Nanobody design against a bacterial SseB N-terminal domain-containing protein

The target SseB N-terminal domain-containing protein, possibly a single domain of it: MEKLEQFIEEWNENDSETKKAFIEIMEHLKAMEGIKLDFIARPGVSYSLRPRHPGQEKRPLFAMADVIDDDPEARWLSVCFYEDMITDPDEMGDLIPGGLLGSDGYCFDLDEYDAEGVIYLKDRLTEAYKRASE

The starting nanobody, numbered sequentially along its chain: QVQLQESGGGLVQPGGSLRLSCTASESLSRINLMGWYRQISGKERELVARIDLRSDFTDYSDSVKGRFTITRDNTKNTVYLQMNSLKRGDTAVYYCNAIQRRRGGYDDIWGQGTQVTVSS

All structures and binding effects here are computed estimates that experiments would still have to confirm.

What happens when the binder takes leucine in place of Ile31 in CDR1 and tyrosine in place of Phe57 in CDR2?

Prediction: Predicted affinity holds about level. Neither residue at 31 keeps steady contact with the target, and Tyr57 lies against the target's Leu101 and Gly102 just as phenylalanine does, so its hydroxyl seems to add little. The starting sequence remains the working design.

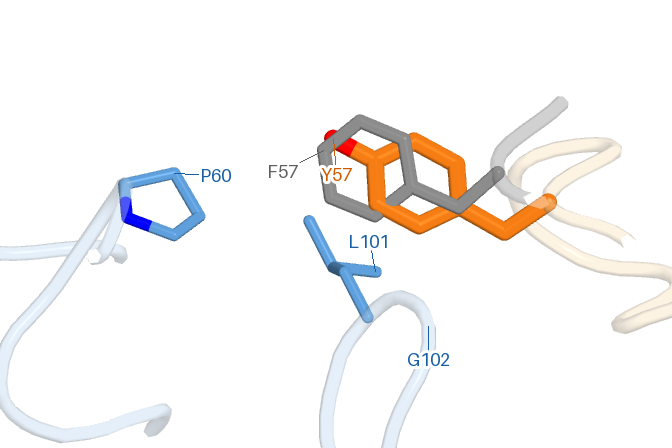
Tyrosine in place of Phe57 near target Leu101 and Gly102, with the old side chain gray, the new one orange and target residues blue. Dashes in these pictures mark polar contacts in a single prediction; some don't hold up in repeat predictions, and the text doesn't count them.

What about serine in place of both Arg54 in CDR2 and Tyr106 in CDR3?

Prediction: The pair is predicted to be severely damaging and is dropped. Arg54 rests on the target's Arg42 and hydrogen bonds to its backbone at Gly98 and Leu100, while Tyr106 covers target Ile96 and Pro97. The variant has no reliable placement, perhaps because serine is too short for either job.

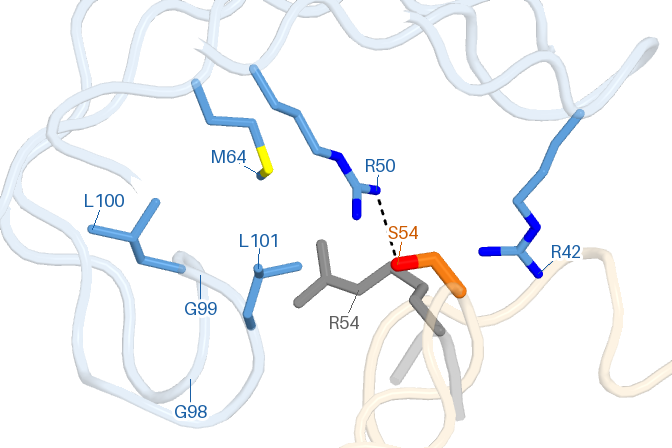
Serine in place of Arg54, with target Arg42, Gly98 and Leu100.

How does the binder fare with glycine in place of Ile31 and, in CDR3, tyrosine in place of Arg102 and leucine in place of Gly104?

Prediction: These swaps are predicted to be tolerated, without clear gain, so the working design stands. Position 31 still has no steady contact, and Tyr102, like the arginine, only grazes target Trp76. Leu104 hydrogen bonds to target Asp109 through its backbone, which needs no particular side chain.

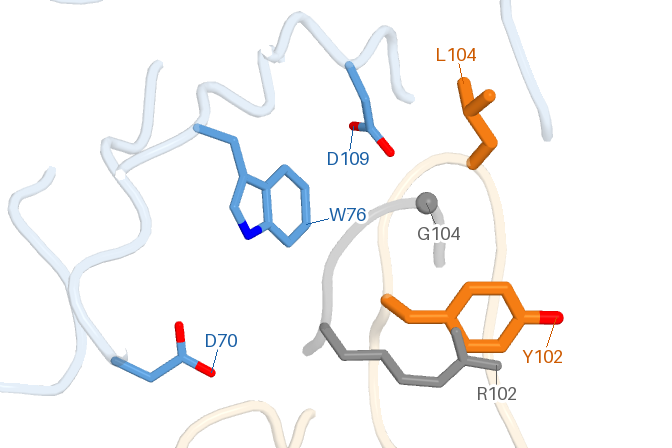
Leucine in place of Gly104 and tyrosine in place of Arg102, near target Trp76 and Asp109.

What follows from glycine in place of Arg30 in CDR1, with leucine in place of Arg101 and serine in place of Gly105 in CDR3?

Prediction: Predicted affinity falls steeply, and none is kept. In the working design, Arg30 hydrogen bonds to the target's Gly44 backbone, and Gly105 makes only light contact. Arg101 lies on target Trp76 and Ile96, hydrogen bonds to Ser78 and forms a salt bridge with Asp109. Losing both arginines' polar groups may explain why no dependable complex emerges.

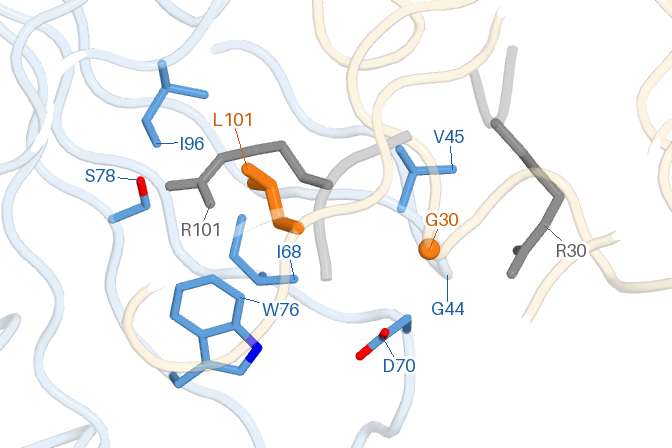
Leucine in place of Arg101 and glycine in place of Arg30, with target Gly44, Trp76, Ser78 and Ile96.

What is the effect of histidine in place of Asp52 in CDR2, leucine in place of Arg101 and lysine in place of Arg103 in CDR3?

Prediction: This step is predicted to be damaging and is set aside. Asp52 hydrogen bonds to the target's Gly102 backbone, and Arg103 lies on target Trp76 while bonding to the Ala74 backbone. With these and Arg101 replaced, the binder's position is uncertain, and no single swap can be blamed.

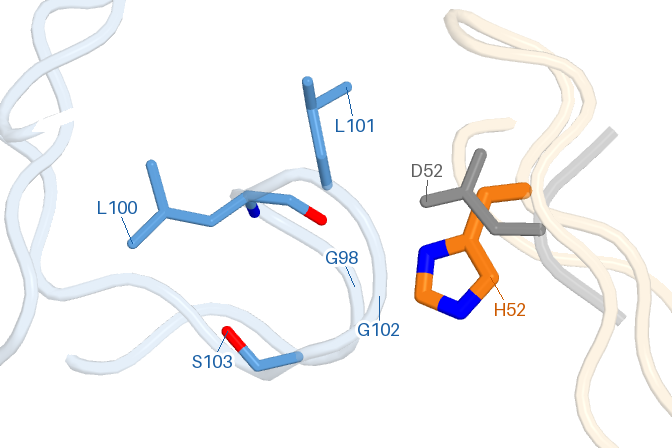
Histidine in place of Asp52, beside target Leu101 and Gly102.

What if tyrosine in place of Phe57 is paired with leucine in place of Arg101?

Prediction: Predicted affinity falls, so the working design stays. Tyr57 keeps the old contacts, but the binder's Leu101 only brushes target Trp76, Ser78 and Ile96, with no hydrogen bond or salt bridge. Since Tyr57 is tolerated in the first step, leucine is the likelier cause, suggesting that this site needs a longer, polar side chain.

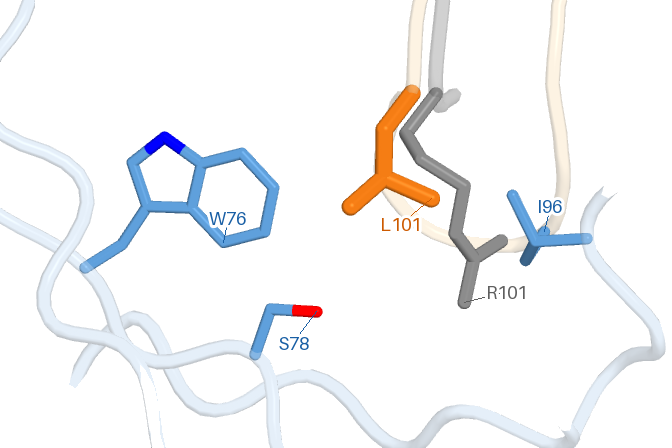
Leucine in place of Arg101 near target Trp76, Ser78 and Ile96, with the old binder overlaid on the new pose.

What comes of glycine in place of Ser29 in CDR1, tryptophan in place of Arg54 and leucine in place of Arg101?

Prediction: Predicted affinity drops sharply, and the swaps are discarded. No trustworthy pose is found. Ser29 only skims target Arg42 and Val45, but tryptophan is unlikely to reproduce Arg54's bonds to the target backbone, which may compound the cost of leucine at 101.

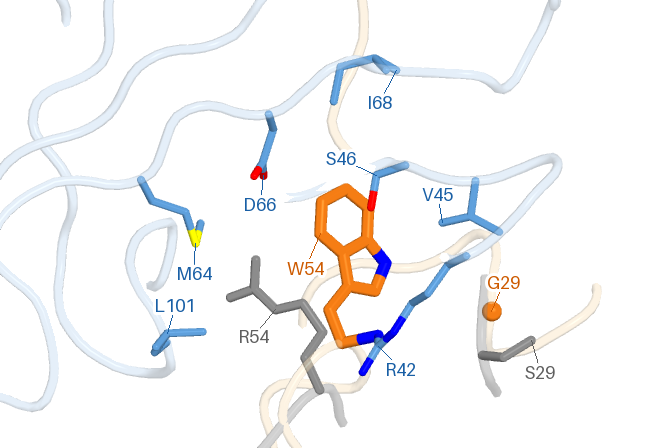
Tryptophan in place of Arg54 and glycine in place of Ser29, with target Arg42, Val45 and Leu101.

How do asparagine in place of Ser29, glutamine in place of Arg101 and lysine in place of Arg103 perform together?

Prediction: Predicted affinity rises, and all three enter the working design. Asn29 settles on target Val45, its backbone bonding to Arg42. Gln101 gives up the salt bridge but keeps the hydrogen bond to target Ser78 and the contact with Ile96. Lys103 stays on target Trp76 and gains a salt bridge with Asp111. Credit cannot be divided, but comparing glutamine with leucine suggests that hydrogen bonding matters more than charge at 101.

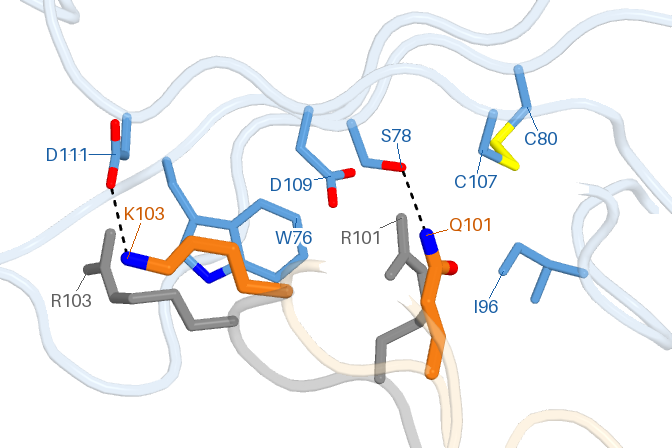
Glutamine in place of Arg101 and lysine in place of Arg103, with target Trp76, Ser78, Ile96 and Asp111.

What happens with threonine in place of Arg30 and tryptophan in place of Tyr106?

Prediction: Severe damage is predicted, and neither swap is kept. Arg30 reaches target Gly44 and Asp70, and Tyr106 sits on Ile96 and Pro97. The variant cannot be placed with confidence. Threonine may be too short, tryptophan too bulky, or both.

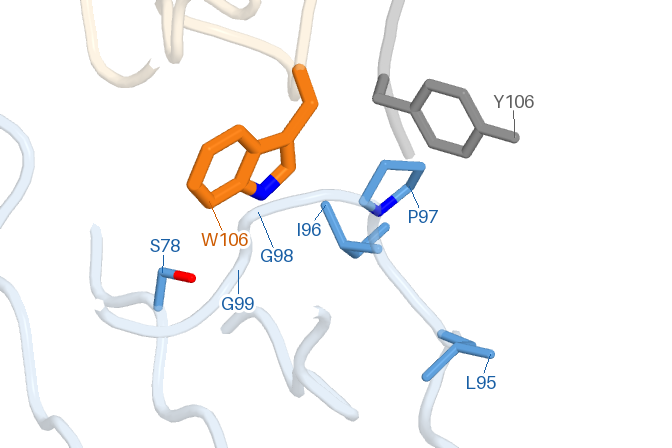
Tryptophan in place of Tyr106, near target Ile96 and Pro97.

What about tryptophan in place of Arg102, valine in place of Lys103 and arginine in place of Tyr106?

Prediction: Predicted affinity falls a long way, leaving the working design as it is. No convincing complex forms. Arg102 has little contact to lose, but valine removes the salt bridge to target Asp111, and arginine at 106 brings charge to the nonpolar target residues Ile96 and Pro97. Any of the three could contribute.

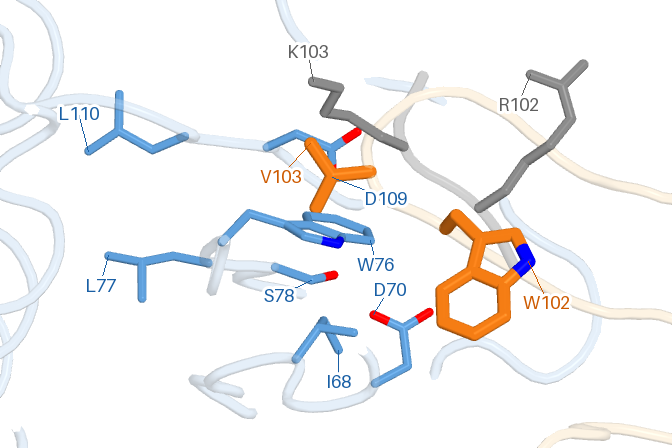
Valine in place of Lys103 and tryptophan in place of Arg102 near target Trp76 and Asp109, with the variant overlaid on the earlier pose.

How does CDR2 respond to glycine in place of Ser55 and leucine in place of Phe57?

Prediction: The pair is predicted to be damaging and is left behind. Leu57 still meets target Gly102 and also Leu101, but Gly55 loses most of serine's contact with that leucine. The binder's Asn32 also loses its hydrogen bond to target Gly98. Glycine may loosen the loop, though its effect is not isolated.

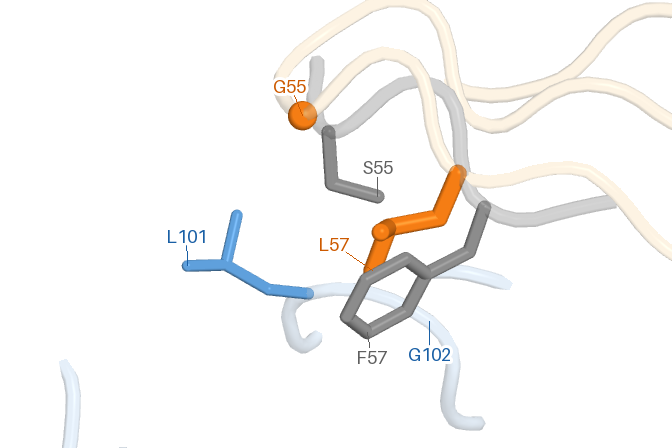
Leucine in place of Phe57 and glycine in place of Ser55, beside target Leu101 and Gly102.

What results from threonine in place of Asn32 in CDR1 and asparagine in place of Phe57?

Prediction: This step is predicted to be advantageous, and the working design takes both swaps. Asn32 bonds to the target's Gly98 backbone, whereas Thr32 bonds to the Pro97 backbone and rests against Gly98. Asn57 retains only a faint contact with target Gly102, so a ring seems dispensable there. The binder's Arg30 gains a salt bridge with target Asp70, which may share in the gain.

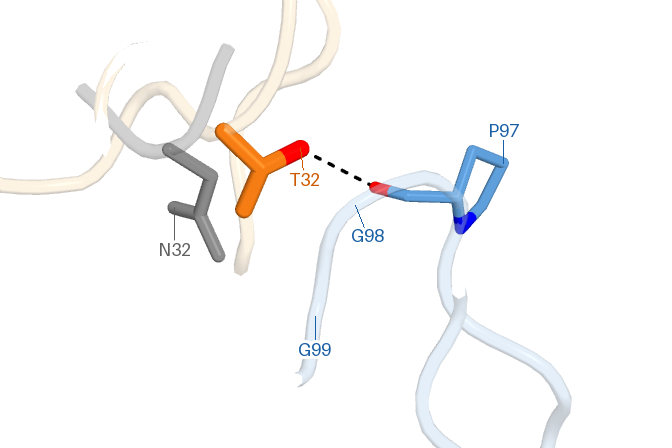
Threonine in place of Asn32, with target Pro97, Gly98 and Gly99.

What is the effect of phenylalanine in place of both Leu33 in CDR1 and Gly105?

Prediction: A steep fall in predicted affinity rules the pair out. Leu33 fits against target Pro97 and Gly98, and Gly105 lightly touches target Asp94, Ile96 and Asp109. The variant has no reliable pose, possibly because one or both sites lack room for a ring.

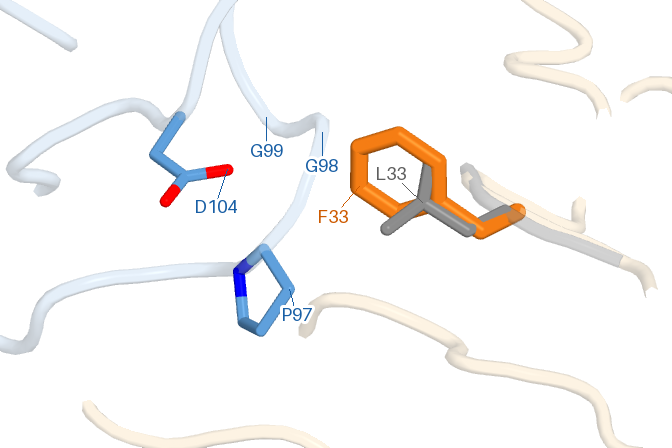
Phenylalanine in place of Leu33 near target Pro97 and Gly98, with the variant overlaid on the earlier pose.

What follows from valine in place of Leu33, proline in place of Lys103 and isoleucine in place of Tyr106?

Prediction: Predicted affinity rises, and this becomes the working design. The binder shifts, with Val33 keeping contact with target Gly98 and Ile106 lying on target Asp94 and Ile96. Pro103 stays against target Trp76 and Asp111 without a salt bridge, so charge seems optional there. The binder's Arg50 now meets target Pro97 and Gly98 and pairs with Asp104, while Thr32 loses its hydrogen bond. The smaller side chains may together permit a better fit.

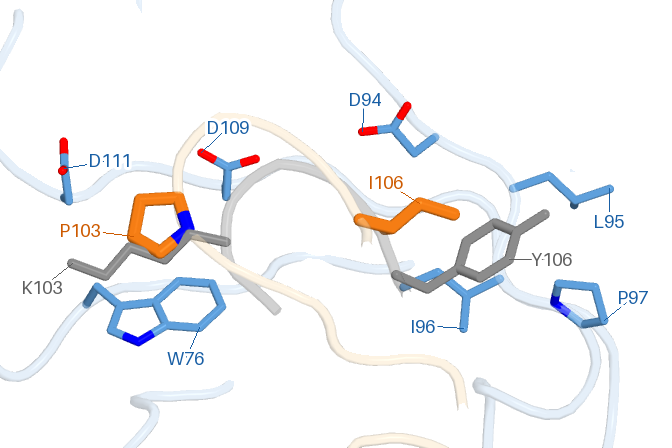
Proline in place of Lys103 and isoleucine in place of Tyr106, with target Trp76, Asp94, Ile96 and Asp111.

How does the binder fare with lysine in place of Arg50 in CDR2 and tyrosine in place of Arg54?

Prediction: These swaps are predicted to be very damaging and are not adopted. Lys50 keeps the charge but holds no steady contact, losing the salt bridge to target Asp104. Tyr54 moves to target Leu101, leaving Arg54's contacts with target Arg42, Val45 and Ile68. The pose shifts, bringing the binder's Arg30 near the like-charged target Arg42. Arginine's reach may matter at either position.

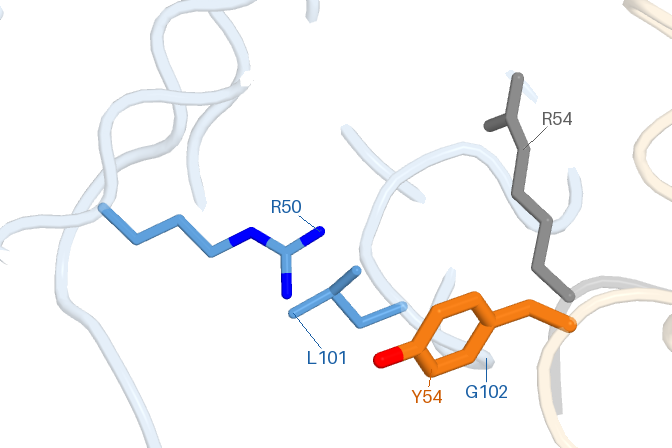
Tyrosine in place of Arg54 near target Leu101 and Gly102, with the old binder overlaid on the new pose.

The best design overall carries Asn29, Thr32, Val33, Asn57, Gln101, Pro103 and Ile106. Its interface is modelled with confidence, and its predicted affinity is far above that of the start.

Final sequence: QVQLQESGGGLVQPGGSLRLSCTASESLNRITVMGWYRQISGKERELVARIDLRSDNTDYSDSVKGRFTITRDNTKNTVYLQMNSLKRGDTAVYYCNAIQQRPGGIDDIWGQGTQVTVSS

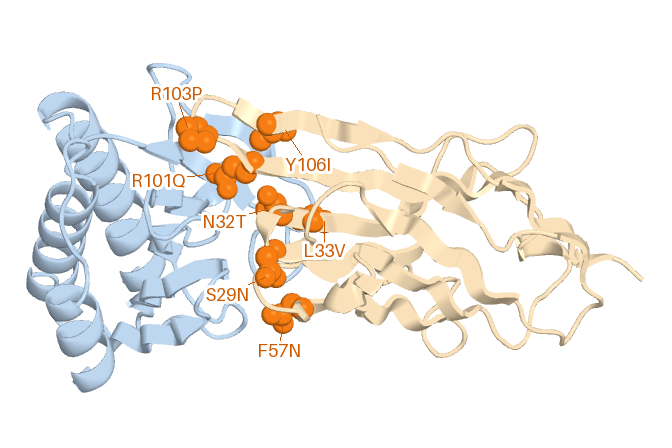
The final complex, with the target pale blue, the binder pale orange and side chains that differ from the start as orange spheres.

For this target, the predictions favor covering its Ile96, Pro97 and Gly98 with modest nonpolar side chains, such as the binder's Val33, Ile99 and Ile106. They favor a long hydrogen-bonding residue at binder position 101, with glutamine reaching target Ser78, and proline or lysine at 103 against target Trp76.

Around this patch, they favor keeping the binder's Arg30 for target Asp70, Arg50 for Asp104 and Arg54 for Val45 and Ile68. The binder's Asn29 adds contact with target Val45, Asp52 bonds to the target backbone and Asp56 pairs with target Arg42. Binder positions 31 and 57 appear more forgiving.

The predictions most consistently disfavor leucine at binder position 101. They also argue against replacing those three arginines or putting large rings at 33, 105 or, in tryptophan's case, 106, although each of these swaps is tested only alongside others.